Engineer: The target is the tRNA threonylcarbamoyladenosine biosynthesis protein TsaE: MEITYTIDQVDKVAKEILSNATSKTLFLYGNMGVGKTTLIKSLSKCIGSSDEVSSPTFSIVNEYETGTRTIFHFDLYRINDLEEAHNFGIEDYLYSNEWIIVEWPELIEPIAPKRFDRIDIELNEDNSRTLRLNFKPNLTEKRAKLNT

The starting design is an 87-residue minibinder: LPPDDSPAGKALMELYRRYIRIFLKTLLELMREAKFTPGKIEEYRAYYMNIVANGNLAELREGLRQLAELIYQARQIVKRQKKAAQQ

Folding the sequences together gives this model.
Amino acid sequence: MEITYTIDQVDKVAKEILSNATSKTLFLYGNMGVGKTTLIKSLSKCIGSSDEVSSPTFSIVNEYETGTRTIFHFDLYRINDLEEAHNFGIEDYLYSNEWIIVEWPELIEPIAPKRFDRIDIELNEDNSRTLRLNFKPNLTEKRAKLNT
Amino acid sequence: LPPDDSPAGKALMELYRRYIRIFLKTLLELMREAKFTPGKIEEYRAYYMNIVANGNLAELREGLRQLAELIYQARQIVKRQKKAAQQ
């Protein structure tokens, strides 16, 4: 999926993303100022949350409730290595089967579930954005399982 | 992923080995807390330490991903056991 839009069209774009997404784990890529958090606000609303959405740059994670599921919104811009993410227990979020929306996800890619959706946002010269929704190839994979 | 024998690939392999050791330590501690047998704990330790010693870049990356998932599972077992003991 690819769409070019202006920021005032972001609610429409969020609906298109959710219609085409293959995972509840969404990794958002794009430079500062492209509108990742604004898109996440629209995504959260479309999923069913009325909670206020803001960037969790300093808190690392925000939680939004939908009544049936939780949305975990991460901003990993300030995280320096994977050990920091591990120390706050990011594994418990990534594998929870809840909505996981991550800004600046590059650092945690090695530990991500094999099925997640990639969202790339580019700012164009005319101030429009081009968004690409690409999911990981559906590969048959053995899940790790803890045997008792 | 860069080629395993490139400078970038070798650096990334060392980084993933470091992370695997950190994540494995956490997993083994959680497995002890979850009351897994010493034999089962040793099975997991040996498997991932073999990946550290002998794995190529792709195997190291996959091993690290598996450890993150296993840590989640082990934490759920511990949480369930603690809740049951308090009820």

Where does it sit on the target?

Analyst: All structures and binding outcomes here are computed predictions, with no assay behind them. Binder helix 1 lies against target L82, E83, H86, P110 and I111. Helix 3 shares the P110 and I111 patch and reaches the target's acidic E91 and D92 and basic K114 and R143. The target's tail, around L146, meets all three binder helices. Each mutant is compared with the parent sequence, meaning the best design so far.

Engineer: What happens with R65→M + Y72→F?

Analyst: In helix 3, R65 rests on target I111 and the like-charged K114, while Y72 meets target D92, Y95 and S96. The pair is predicted to destabilize the complex severely. No reliable pose emerges. Losing polar groups may matter, but neither edit can be blamed separately.

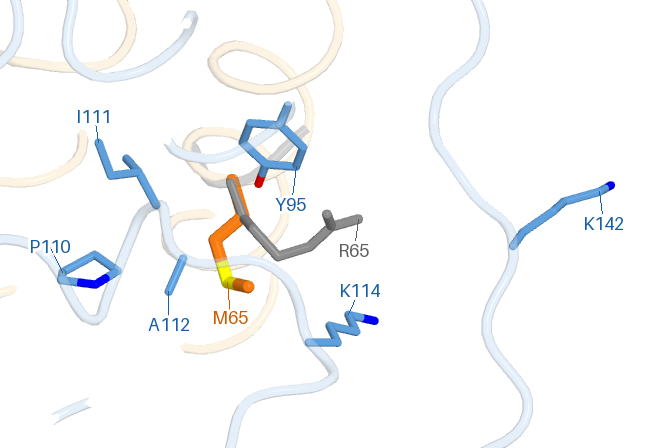
R65→M is shown with target Y95, P110, I111 and K114, with the old side chain gray, the new one orange and target residues blue. Only one of the repeated predictions is pictured each time, with dashes for its possible hydrogen bonds; the text goes by what most predictions agree on, which may be fewer bonds.

Engineer: And D5→N + R18→K + L30→A + L57→V?

Analyst: R18 in helix 1 forms a salt bridge with target E83. D5 in a loop, L30 in helix 1 and L57 in helix 3 have no lasting target contact. This mutant is superior by the score and becomes the parent sequence. K18 only grazes E83, binder Y19 gains packing against it, and the other edited positions stay off the target. The rearrangement may contribute, though no edit is isolated.

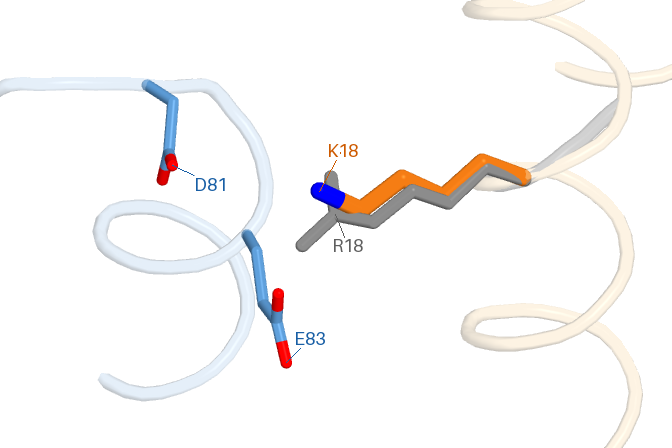
R18→K is shown with target D81 and E83.

Engineer: What about Y19→V?

Analyst: Y19 in helix 1 lies against target L82 and E83. The mutant is about level by the score, so the parent sequence stays. Valine keeps only the L82 contact, and binder F23 loses its own contact with L82. A smaller nonpolar side chain apparently suffices here.

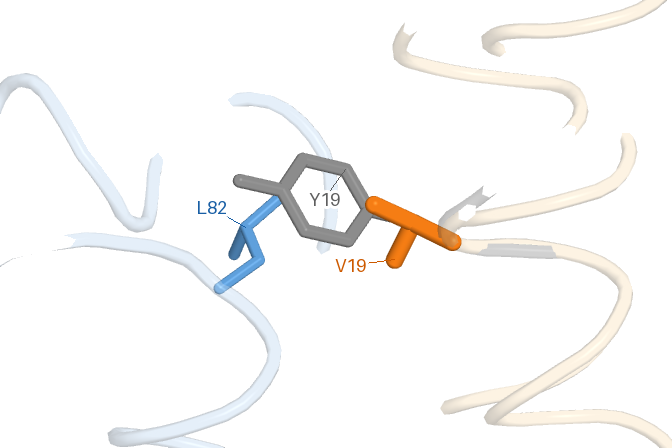
Y19→V is shown with target L82.

Engineer: How does E69→F + R75→I fare?

Analyst: Both are in helix 3, where E69 currently leans on target Y95 and R75 forms salt bridges with target E91 and D92. The edits are expected to hurt badly. The binder has no dependable placement, plausibly because nonpolar groups replace charges beside a charged surface.

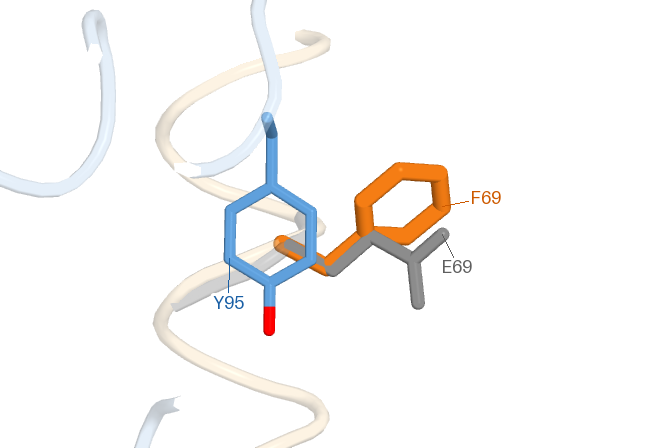
E69→F is shown with target Y95.

Engineer: What does E62→K do?

Analyst: E62 in helix 3 makes a salt bridge with target K114. Reversing its charge is predicted to destabilize the complex greatly. The pose becomes uncertain, and the likely cause is that an attraction to K114 turns into repulsion between two lysines.

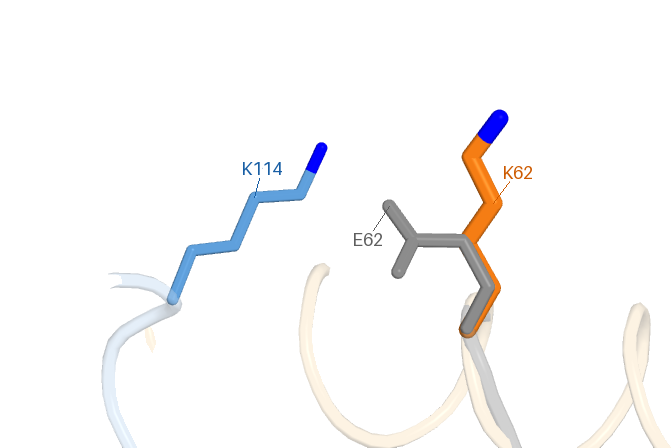
E62→K is shown with target K114.

Engineer: And E29→K?

Analyst: E29 sits in helix 1 without a regular partner on the target. The edit is expected to help, and it joins the parent sequence. K29 has no partner either, but binder E69 gains a salt bridge with target R143. The effect seems indirect, perhaps acting through overall charge or a small adjustment in how the binder sits.

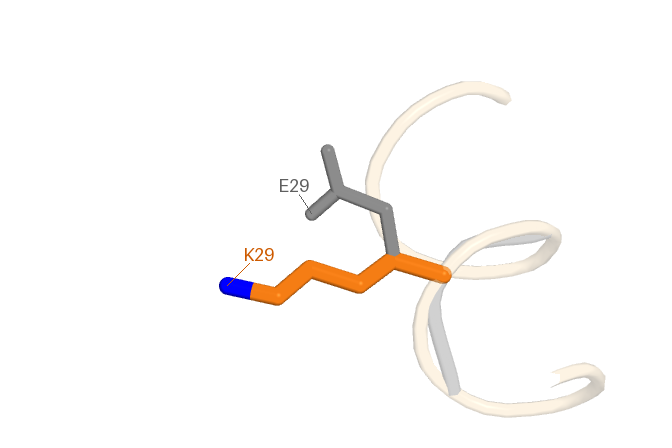
E29→K is shown, with no target residue near enough to draw.

Engineer: What comes of L27→I + E62→A?

Analyst: L27 in helix 1 brushes target L146, and E62 pairs with target K114. By the score, this mutant is far inferior. Neither new residue holds a target contact. Binder Y44 also loses its hydrogen bond to the target K145 backbone, and binder E69 its packing on target A144. Losing the K114 bridge is a plausible cause, although L27→I may contribute.

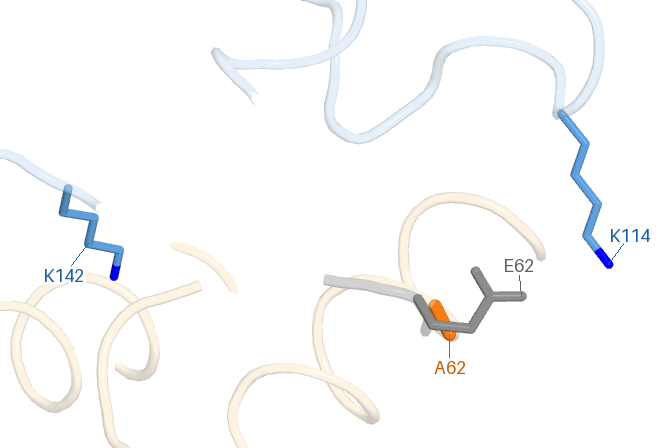
E62→A is shown with target K114 and K142.

Engineer: How about K18→P + L27→M + I71→Y + Q73→M?

Analyst: K18, L27 and I71 lightly touch target E83, L146 and H86, respectively. Q73 in helix 3 rests on target L146 and hydrogen-bonds to the backbone there and at A144. Together the edits are expected to hurt greatly, and no trustworthy pose remains. Proline may disrupt helix 1, and methionine cannot reproduce glutamine's hydrogen bonds, but the effects cannot be separated.

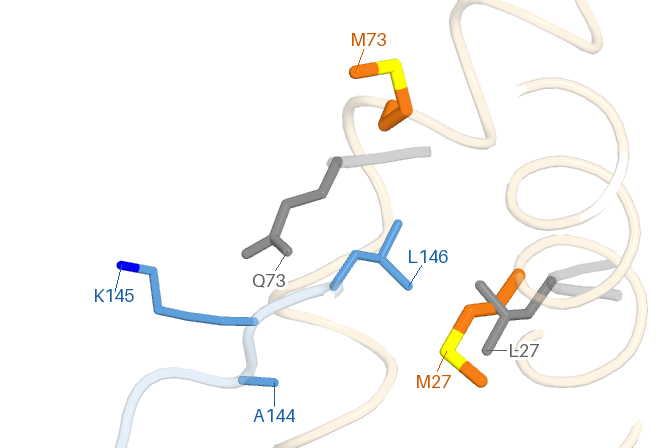
Q73→M and L27→M are shown with target A144, K145 and L146.

Engineer: And M31→F + L70→T?

Analyst: M31 in helix 1 contacts target L146, and L70 in helix 3 lies along target A144, K145 and L146. Predicted stability is essentially unchanged, and the edits are not kept. The pose shifts, leaving both new residues off the target. Binder F36 and Y44 lose L146, and Y44 also loses its bond to the target K145 backbone. This particular grip on the tail may be replaceable, though the contacts do not show what compensates.

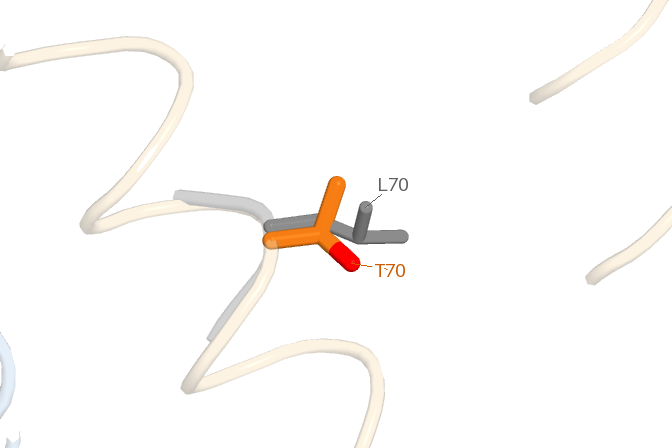
L70→T is shown, with no target residue within drawing range.

Engineer: What is the prediction for K40→F + L64→N + R65→P + L70→Y?

Analyst: K40 in helix 2 touches target N147. L64 and R65 meet target I111, with R65 also contacting target K114 and hydrogen-bonding to the K142 backbone. L70 lines the target's tail. The set is predicted to destabilize the complex strongly, leaving its arrangement unresolved. A proline within helix 3 and a polar asparagine facing I111 are both reasonable suspects.

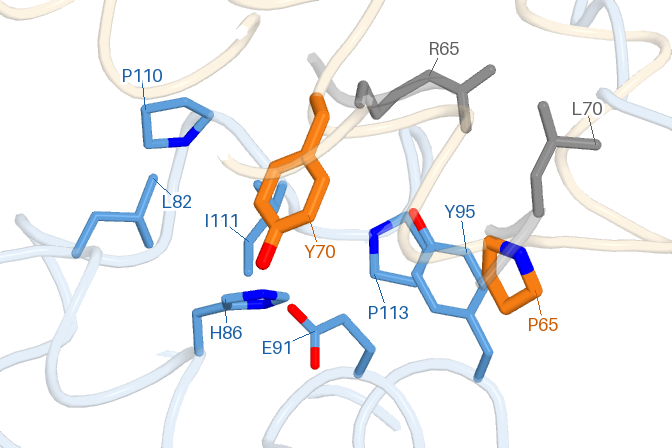
R65→P and L70→Y are shown with target residues including Y95, P110, I111 and P113.

Engineer: What about R75→H + I77→L?

Analyst: In helix 3, R75 bridges to target E91 and D92, while I77 just reaches target L146. The mutant is much inferior by the score and cannot be placed with confidence. Histidine is shorter than arginine and mostly neutral, so it probably serves the acidic pair poorly, though I77→L could share the blame.

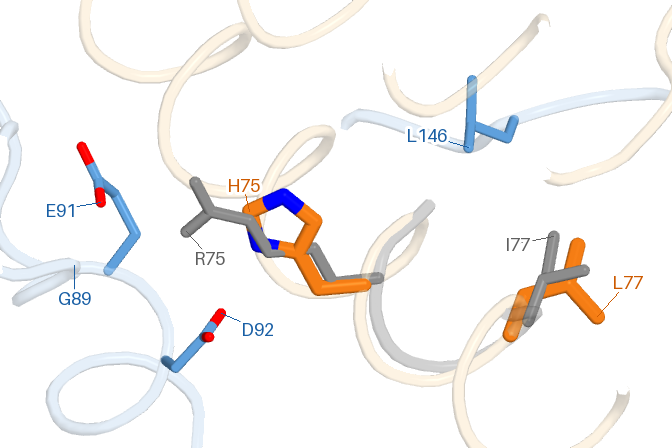
R75→H and I77→L are shown with target G89, E91, D92 and L146.

Engineer: And L15→E + Y47→K?

Analyst: Neither L15 in helix 1 nor Y47 in helix 2 consistently touches the target. The pair is predicted to stabilize the complex and is carried into the parent sequence. The new charged residues also stay off the target, so the contacts do not explain the gain.

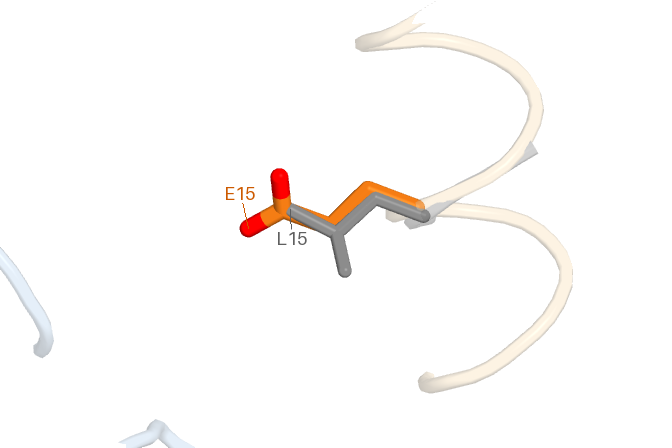
L15→E is shown, with no target residue close enough to include.

Engineer: What does F23→Q do?

Analyst: F23 in helix 1 nestles among target L82, H86, E91 and I111. This edit alone is expected to hurt severely. No clear pose survives. The aromatic ring probably fills a largely nonpolar space between those side chains, which a flexible, polar glutamine would fill poorly.

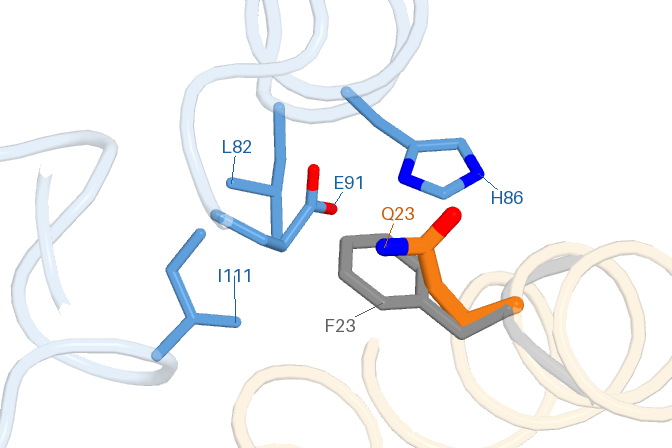
F23→Q is shown with target L82, H86, E91 and I111.

Engineer: How does E69→Q compare?

Analyst: E69 now lies against target Y95, R143 and A144, with a salt bridge to R143 and a hydrogen bond to the A144 backbone. The mutant is far inferior by the score. Glutamine retains only Y95. Binder M31 loses target L146, while binder Y72 gains a hydrogen bond to the target Y95 backbone. Since glutamine is nearly the size of glutamate, the charged carboxylate appears to be what matters.

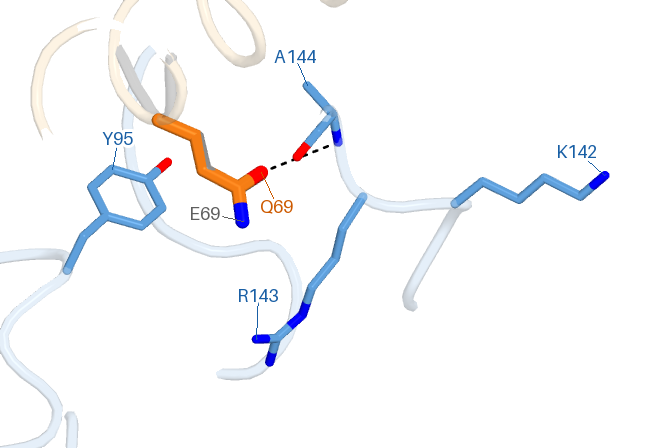
E69→Q is shown with target Y95, K142, R143 and A144.

Engineer: And F23→L + F36→P + E62→Q + L70→Y?

Analyst: F23 sits among target L82, H86, E91 and I111, and loop residue F36 touches target L146 and T148. E62 pairs with target K114, and L70 lines target A144 through L146. A large destabilization of the complex is predicted. L23 keeps only H86, P36 and Q62 lose their contacts, and Y70 preserves the tail packing. Binder Y19 gains a hydrogen bond to the target L82 backbone, but binder Y44 loses its bond to target K145, and binder R75 its bridge to target E91. Several losses probably add up.

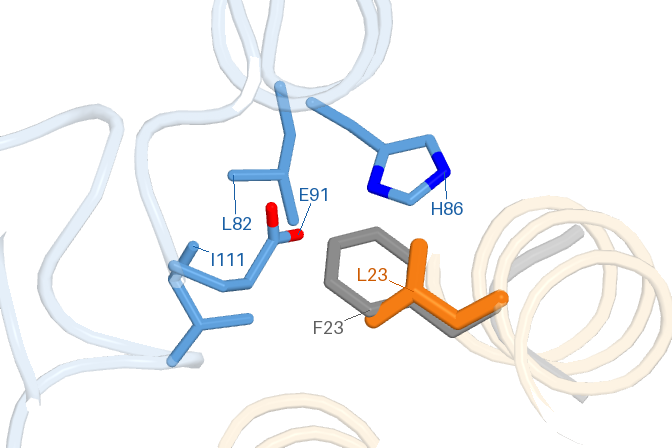
F23→L is shown with target L82, H86, E91 and I111.

Engineer: What happens with L64→W?

Analyst: L64 in helix 3 rests against target I111. The edit is expected to hurt a great deal. Tryptophan reaches target L82 and P110 as well as I111, but binder Y16 loses P110 and binder I22 loses target E83. The bulky ring may wedge helix 1 away, gaining local contacts at the expense of the wider fit.

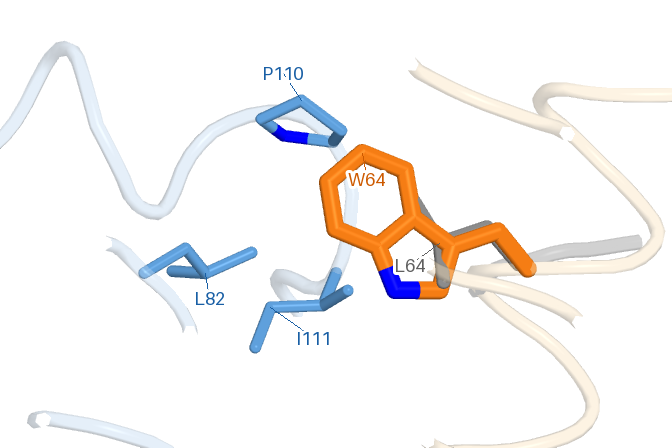
L64→W is shown with target L82, P110 and I111.

Engineer: How about Y16→R + F23→K + F36→Y + L64→A?

Analyst: Y16 in helix 1 covers target P110, F23 and L64 share target I111, and F36 meets target L146 and T148. By the score the mutant is greatly inferior, and it has no well-defined pose. Adding charges and trimming leucine likely spoils the match to the nonpolar patch, consistent with the result for F23→Q.

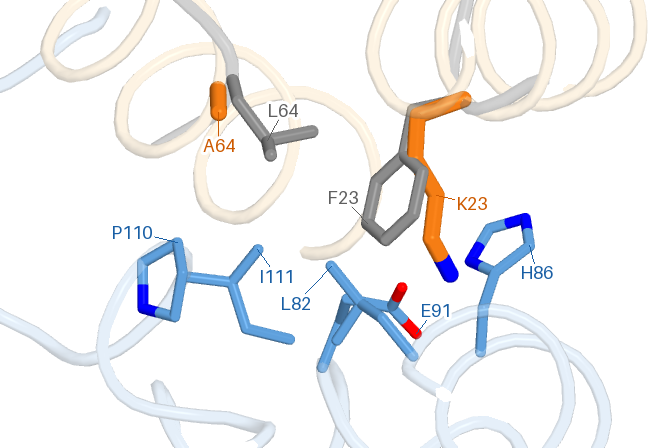
F23→K and L64→A are shown with target L82, H86, E91, P110 and I111.

Engineer: And K40→Q + E62→Y + A68→R + I71→R?

Analyst: K40 touches target N147, and E62 bridges to target K114. Further along helix 3, A68 sits against target I111 and I71 skims target H86. These edits are predicted to destabilize the complex sharply, with no reliable placement. Arginine may not fit where alanine does, and tyrosine cannot supply the charge for K114, but neither cause is isolated.

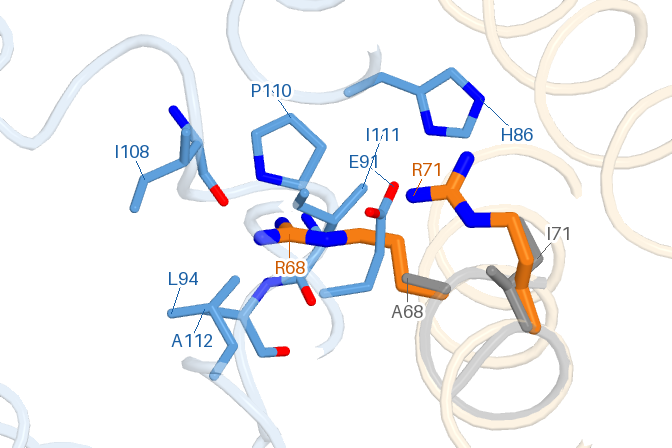
A68→R and I71→R are shown with target residues including H86, E91, L94 and I111.

Engineer: Which design is best overall?

Analyst: It carries D5→N + L15→E + R18→K + E29→K + L30→A + Y47→K + L57→V: LPPDNSPAGKALMEEYRKYIRIFLKTLLKAMREAKFTPGKIEEYRAKYMNIVANGNVAELREGLRQLAELIYQARQIVKRQKKAAQQ

It is far superior to the start by the score, and its interface is predicted with confidence. Of the edited positions, only 18 begins with a steady target contact, so the gains appear largely indirect.

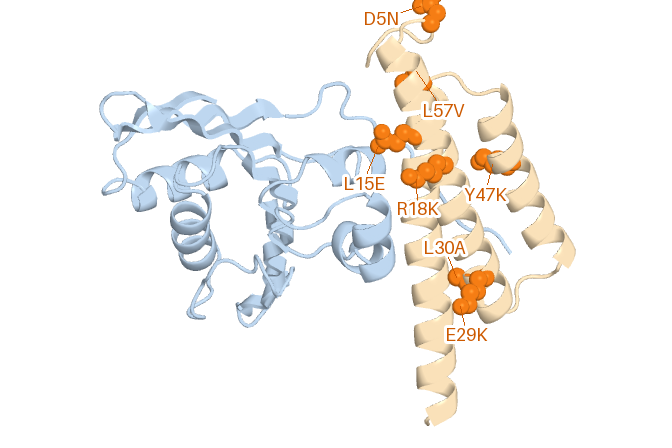
The whole final complex is shown with the target pale blue, the binder pale orange and side chains that differ from the start as orange spheres.

Engineer: What does this target want from a binder?

Analyst: The predictions favor a closely fitted nonpolar center around target I111: phenylalanine at binder position 23, medium-sized leucine at 64 and, less certainly, small alanine at 68. Around it they favor complementary charges, with binder E62 facing target K114 and binder E69 facing target R143, each supported by a single edit. Binder R75 against target E91 and D92 also looks valuable, as do binder Q73's hydrogen bonds to the target's tail, though that evidence comes from combined edits.

Binder position 19 tolerates valine, and positions 31 and 70 can change together with a shift in pose. The predictions disfavor a polar residue at 23, tryptophan's bulk at 64, loss of negative charge at 62 or 69, and probably proline within the contacting helices. They favor keeping those central contacts intact while varying positions at the edge of the interface or away from it.